Designing a minibinder against a Salmonella Icd-like protein

A binder at this site must fit a surface of helix, strand and loop where hydrophobic side chains lie close to charged ones, and pay for every polar group it takes out of water. The target is the host cell division inhibitor Icd-like protein of Salmonella enterica, possibly a single domain of it, and the binder has 94 residues. All structures and all gains or losses in binding are computed, with no measurement to confirm them.

Target sequence: MRNNRPCFVWRFFSCQQSTYHTVTATSEREARAQLPDAPCLFAARIRVEGCAMFKIIVTSTDHATGCTTRVTLRQTYKTLKGAEKAAQRLAYVCSPDGRTITFTRDADVQEVRHA

Starting binder: DSARRLAAFLKSARVSPKEFFRILFIIVKALRNGGSPVRISIPKSFVARILKEGLRYLKSGSIDFEFDPSEGLDSREVRRLRRRVKRALKRLKQ

Predicted structure:
């Protein structure tokens, strides 16, 4: 059962490398934004029914300064459960003195949305 | 009252009140799986202290807006977090 926009596998021929690039996206514009070089010629679009992708956003906080950073990891996941397991491993709390918290890291799963 | 007790603890731990629930969620999440070298930087007794203080506050039934990480936890969310914290404490004893 699905209620999301369809995803496609896109193939582009790279004129610079004389090989194909393959990317997953909901539109050509989004697919082209992922290509590492140019010019690339459209070659194929293959519908992937029910495709959903998840990414992990890591939020790290230095509690001494209050400084927070957010990084979206490049790895994608096909299932929510798989992404949640990976995020679980990244959760982290640091207290070397056992009295104060100096650093925390949280990881949240975000479904990739395609416009 | 329970909010003052928690505020005093968090001040000693150098944690802002607004970060409290996020820290509880991080700890509960981290304790679901066995240890990884990457996670080892906090004494077990201090983790237990954080969880015990959190559980005491969550049992009070009143969540002060200073501790709410967002728009406010409804009673269902509070009960769920309370159960997860209690479960995490049990795992820590193993």
């Amino acid at each position: 059962m699905r209620n999301n926009r369809p995803c496609f596998v896109w193939r582009f021929f790279s004129c610079q490398q004389s090989t194909y690039h393959t990317v997953t996206a909901t539109s050509e514009r989004e697919a082209r934004a992922q290509l590492p070089d140019a010019p690339c010629l459209f070659a194929a679009r293959i519908r992937v029914e029910g495709c959903a992708m998840f990414k992990i956003i890591v939020t790290s906080t230095d509690h001494a300064t209050g400084c927070t950073t957010r990084v979206t990891l490049r790895q994608t996941y096909k299932t929510l459960k798989g992404a949640e397991k990976a995020a679980q491993r990244l959760a982290y709390v640091c207290s070397p003195d056992g009295r104060t918290i100096t650093f925390t890291r949280d990881a949240d799963v975000q479904e990739v949305r395609h416009a | 009252d329970s909010a003052r007790r928690l505020a005093a603890f968090l001040k000693s731990a150098r944690v802002s009140p607004k970060e409290f629930f996020r820290i509880l969620f991080i700890i509960v999440k981290a304790l679901r799986n066995g240890g990884s070298p990457v996670r080892i930087s906090i004494p077990k007794s201090f983790v237990a202290r954080i969880l015990k203080e959190g559980l005491r506050y969550l049992k009070s039934g009143s969540i002060d807006f200073e501790f709410d990480p967002s728009e406010g936890l409804d009673s269902r969310e509070v009960r769920r977090l309370r159960r997860r914290v209690k479960r995490a404490l049990k795992r820590l004893k193993q």

Every mutation is in the binder, and each design is built on the best design so far and compared with it.

The first design carries I50L, in helix 3, where the isoleucine only grazes target I101. It comes out behind in the prediction and is dropped. Leucine rests more fully on I101, but binder K29 loses its packing against target Q88, which may outweigh the gain.

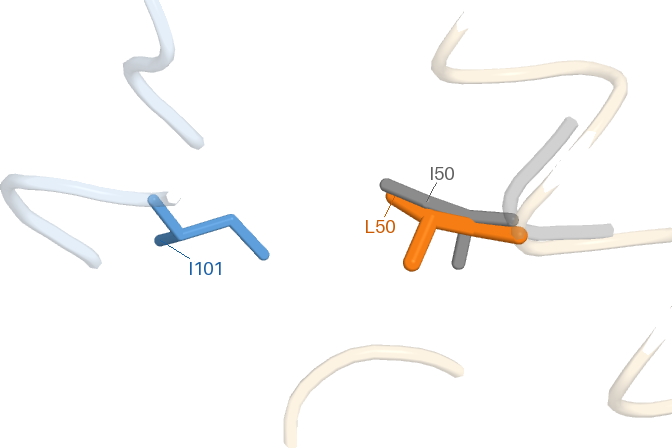
I50L beside target I101, with the old side chain gray, the new one orange and the target blue. In every panel, a dashed line is a polar contact in that particular model; the discussion ignores those that don't recur across predictions.

Next, E19R is paired with F46H. E19, in helix 2, lies against target H63, while F46, in helix 3, covers the target loop at S95 and G98 through I101. The calculation strongly disfavors the pair and finds no reliable binding pose. Either the charge reversal or the more polar ring could be responsible.

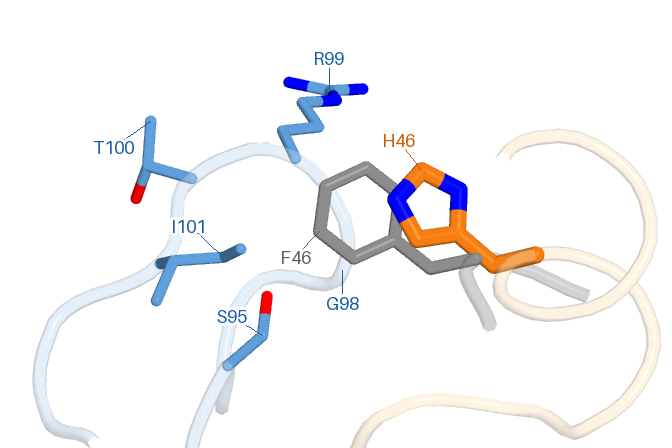
F46H laid onto the earlier design's pose, with target S95 and G98 through I101.

I40F changes a loop residue that has no consistent contact with the target. The mutation is computed to be favorable and is carried forward. The new ring packs against target Y92, and this aromatic contact apparently outweighs F46 slipping off target T100 and I101.

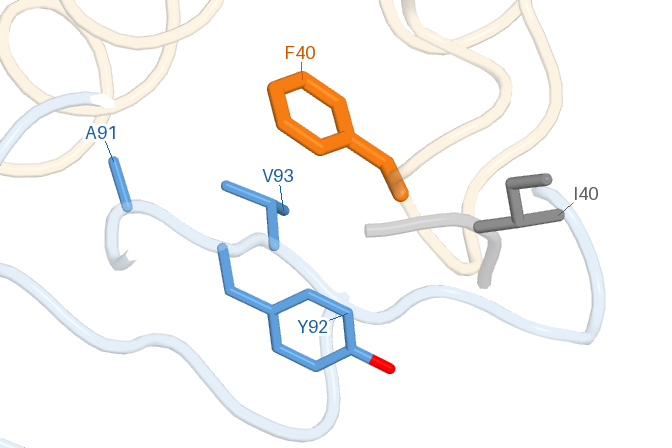
I40F with target A91, Y92 and V93.

K29D replaces a helix 2 lysine that leans on target Q88, forms salt bridges with target D106 and D108, and hydrogen bonds to the backbone of target A107. The design is inferior by the score. Aspartate holds no lasting contact, and new hydrogen bonds from binder R22 to target T61 and T104 do not compensate. A short, negative side chain is probably a poor neighbor for these carboxylates.

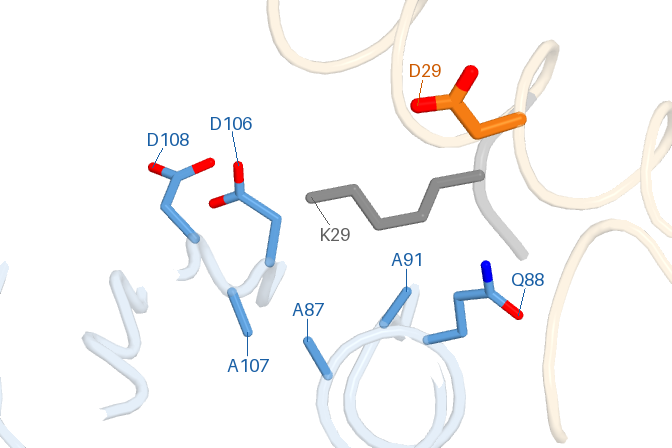
K29D with target Q88, D106, A107 and D108.

K29V changes the same lysine, together with P43L at a loop proline that rests on target G98. This design falls far behind in the prediction, with no dependable pose. Valine cannot form salt bridges and leucine lacks proline's backbone restraint, but their effects cannot be separated.

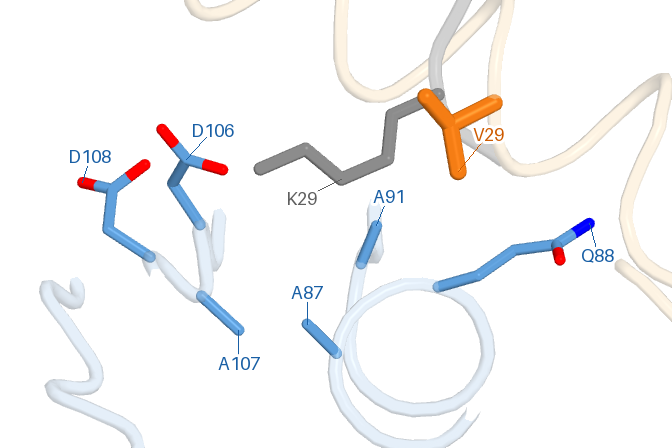
K29V laid onto the earlier design's pose, with target Q88, D106, A107 and D108.

F46H now appears alone, at a ring that currently covers target S95, G98 and R99. It is computed to be highly unfavorable, and again no credible pose emerges. This mutation suffices to disrupt the modelled complex, perhaps because histidine is too small and polar to cover the loop.

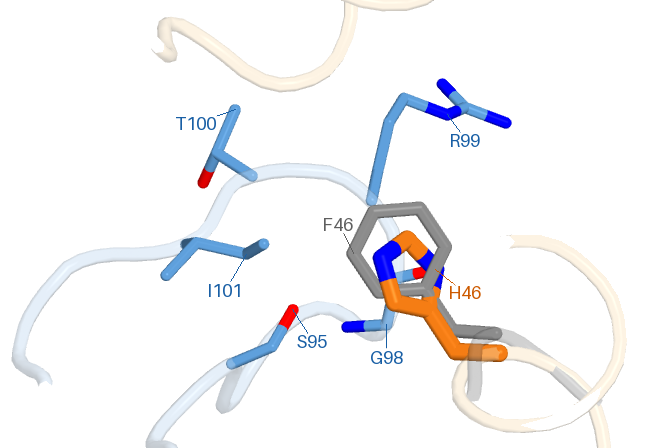
F46H with target S95 and G98 through I101.

R14G removes a loop side chain lying on target T100, while K29R changes the lysine that bridges target D106 and D108. The calculation disfavors the combination. Glycine only brushes target H63 and I101, arginine keeps just the D106 bridge, and binder R22 loses its own bridge to D106. Positive charge alone may not reproduce lysine's fit, although R14G could also account for the loss.

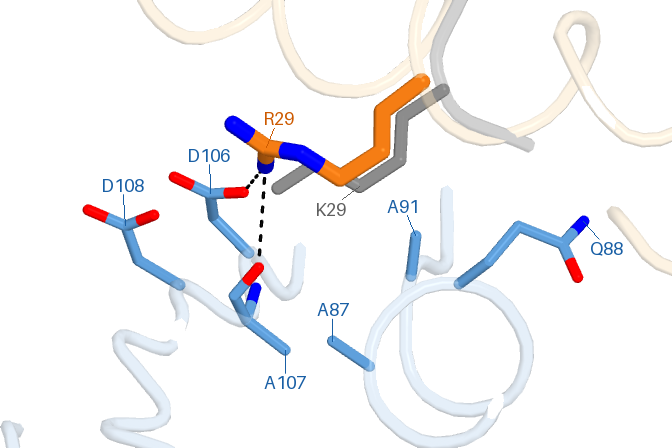
K29R with target Q88, D106, A107 and D108.

A30I enlarges a helix 2 alanine that scarcely reaches target Q88 and A91. It comes out ahead in the prediction and joins I40F in the best design so far. Isoleucine packs on target A91 and Y92, and binder K29 gains a backbone hydrogen bond with target Q88. Binder I26 gives up A91, but the larger side chain seems to fill space that alanine leaves open.

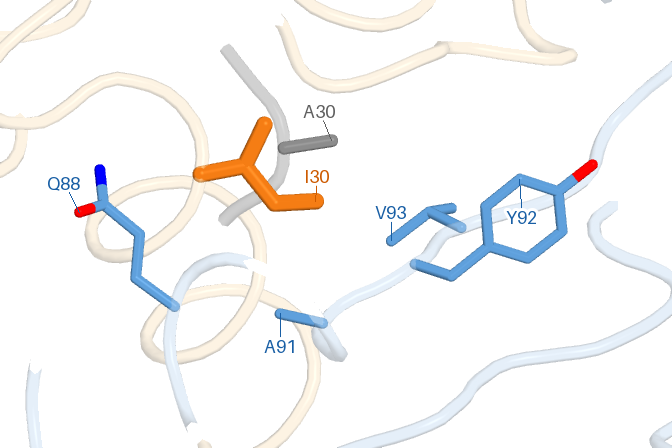
A30I with target Q88, A91, Y92 and V93.

I27S alters a helix 2 residue in only marginal contact with target V93. The design is far inferior by the score and has no trustworthy pose. So faint a contact does not explain this; the isoleucine may instead support the binder's own fold.

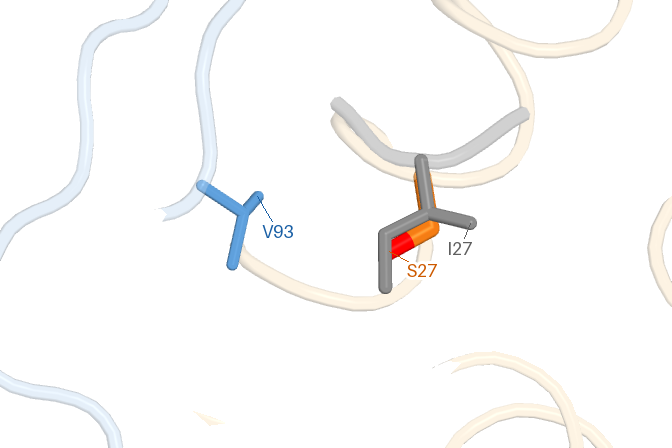
I27S beside target V93.

R22H changes a helix 2 arginine salt-bridged to target D106 and D108, and comes with L73V at a loop position without regular target contact. The pair is strongly disfavored by the calculation. Neither new residue holds on to the target, though binder E19 gains a hydrogen bond to target H63. Losing the bridges to a shorter, mostly neutral histidine is the likely cost, but L73V may contribute.

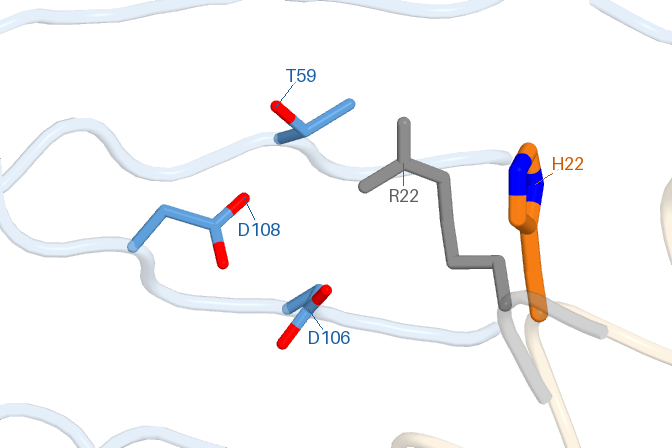
R22H with target T59, D106 and D108.

E19R returns by itself, replacing the glutamate against target H63. It comes out far behind in the prediction. Arginine packs on target T61 and H63 and hydrogen bonds to target T68, so the contacts do not explain the result. The reversed charge may sit badly in an already basic binder.

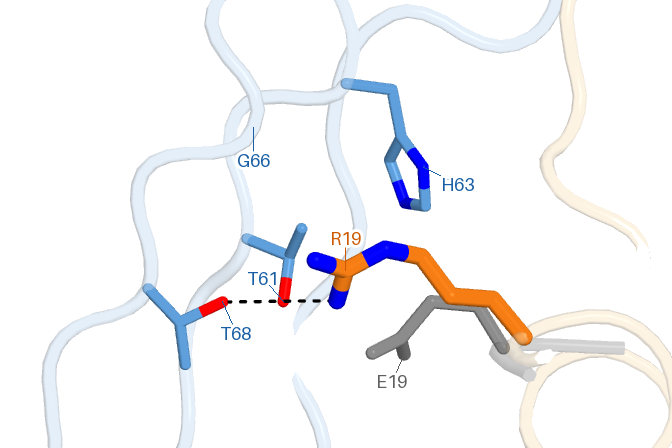
E19R with target T61, H63 and T68.

S12D changes a helix 1 serine at the fringe of target R99 and T100, alongside I26L at a helix 2 residue packed on target V93 and D106. Together they are computed to be unfavorable. Aspartate stays peripheral, while leucine additionally reaches target A91, T104 and R105. Binder K29, however, loses its hold on target Q88 and A91, so leucine may shift the helix, though its effect is not isolated.

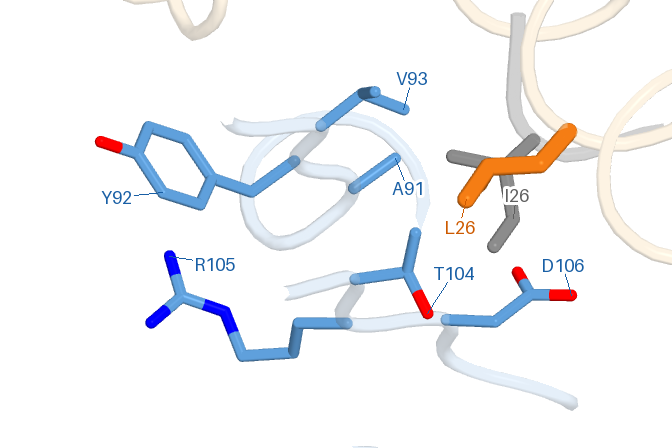
I26L with target A91, V93 and T104 through D106.

F46L replaces the ring spanning target S95, G98, R99 and T100. The calculation disfavors it. Leucine retains only R99, and extra packing by binder S41 and A42's predecessor I42 on target Y92 and C94 does not make up the difference. Together with F46H, this suggests that the loop needs a broad surface as well as a nonpolar one.

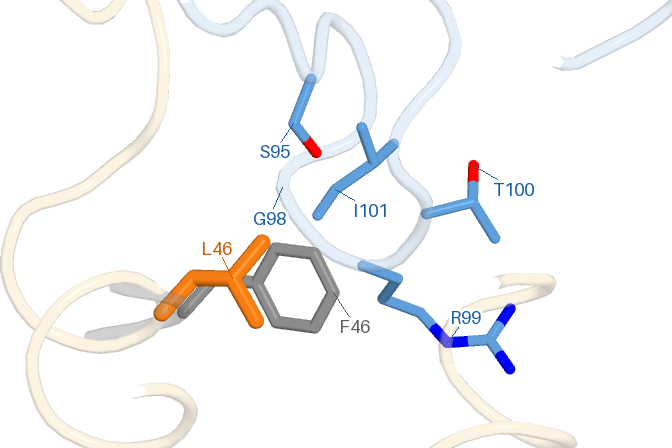
F46L with target S95 and G98 through I101.

I26M is a single mutation of the isoleucine against target V93 and D106. It is markedly inferior by the score. Methionine keeps both contacts and adds target T104, but binder E19 leaves target H63 and binder K29 leaves target Q88. As with leucine, a differently shaped side chain may unseat helix 2.

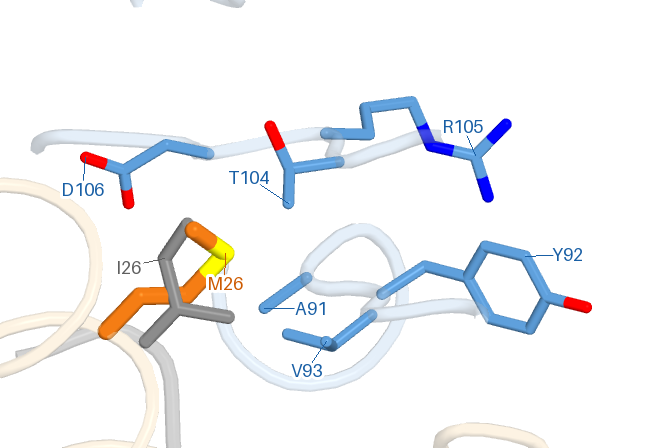
I26M with target V93, T104 and D106.

R14G is combined with P43I, changing the residues that lie on target T100 and G98, respectively. The design comes out behind in the prediction. Isoleucine preserves the G98 contact, but glycine gives up T100, and binder R32 loses a backbone hydrogen bond with target Q88. Both mutations could loosen their loops, and neither can be singled out.

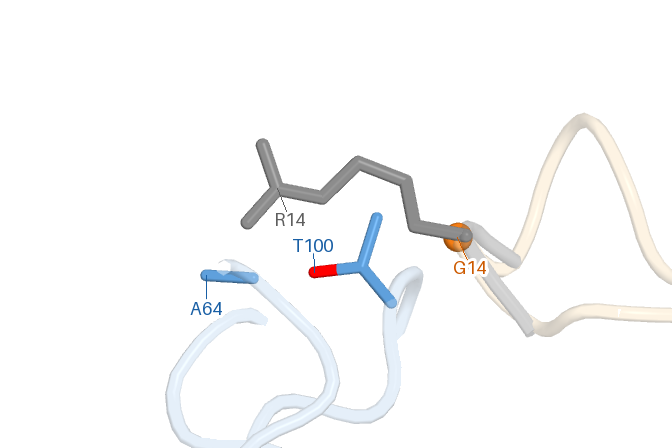
R14G with target A64 and T100.

R39N and I42A change two loop residues, one just reaching target Y92 and the other packed on target S95. The calculation favors the pair, and both are kept. Asparagine hydrogen bonds to the backbone of target R89 and A91, and its own backbone pairs with target V93. Alanine still touches S95, while binder I23, S41 and F46 gain packing on target H63, Y92 and I101, respectively. Smaller side chains may let the loop settle against the target strand, though the credit cannot be divided.

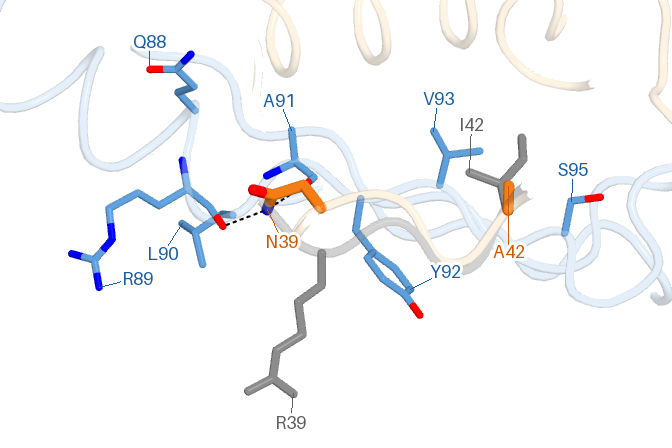
R39N and I42A with target R89, A91, Y92, V93 and S95.

I26N changes the isoleucine now lying on target V93, R105 and D106, and N33T changes a loop residue that skims target K85 and Q88. The design is computed to be very unfavorable. Asparagine hydrogen bonds to the R105 backbone and threonine to Q88, yet position 26 leaves V93 and binder K29 again loses Q88. The new hydrogen bonds probably cannot repay the lost packing, though N33T may share responsibility.

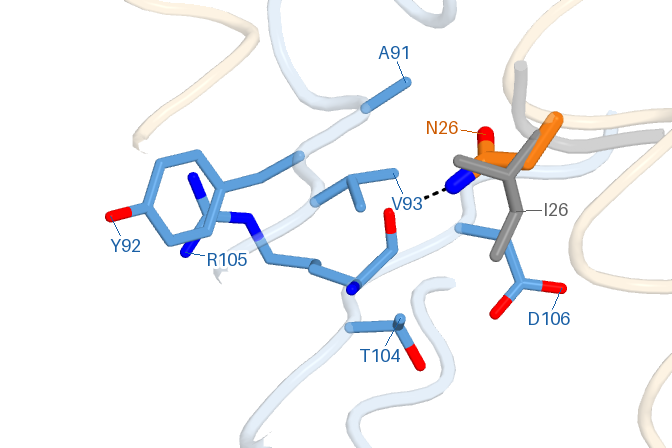
I26N with target V93, R105 and D106.

The best design overall carries A30I, R39N, I40F and I42A. It comes out far ahead of the start in the prediction, with a confidently modelled interface.

Final binder: DSARRLAAFLKSARVSPKEFFRILFIIVKILRNGGSPVNFSAPKSFVARILKEGLRYLKSGSIDFEFDPSEGLDSREVRRLRRRVKRALKRLKQ

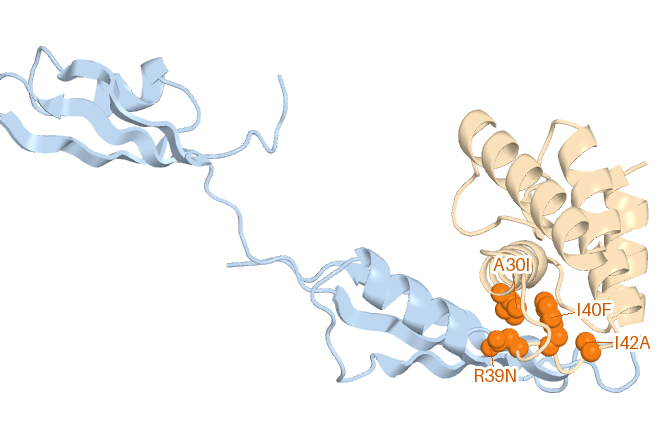
The final complex, with the target pale blue, the binder pale orange and the side chains that differ from the start as orange spheres.

The predictions favor hydrophobic cover over target A91, Y92 and V93, supplied by binder I30, F40 and I26. At position 26, isoleucine is preferred even to side chains that touch more of the target. Target D106 and D108 are best met by long, positive side chains, binder R22 and K29, and the target loop from S95 to I101 by the broad, nonpolar ring of binder F46. Backbone hydrogen bonds from binder A13 to target I101, and from binder N39 and S41 to target V93 and S95, complete the modelled interface, with N39 and a small A42 favored as a pair.

The predictions argue against an acid at binder position 29, arginine at 19, histidine or leucine at 46, leucine at 50 and serine in place of I27. They also caution against gaining a contact in one place at the cost of the lysine's packing on target Q88.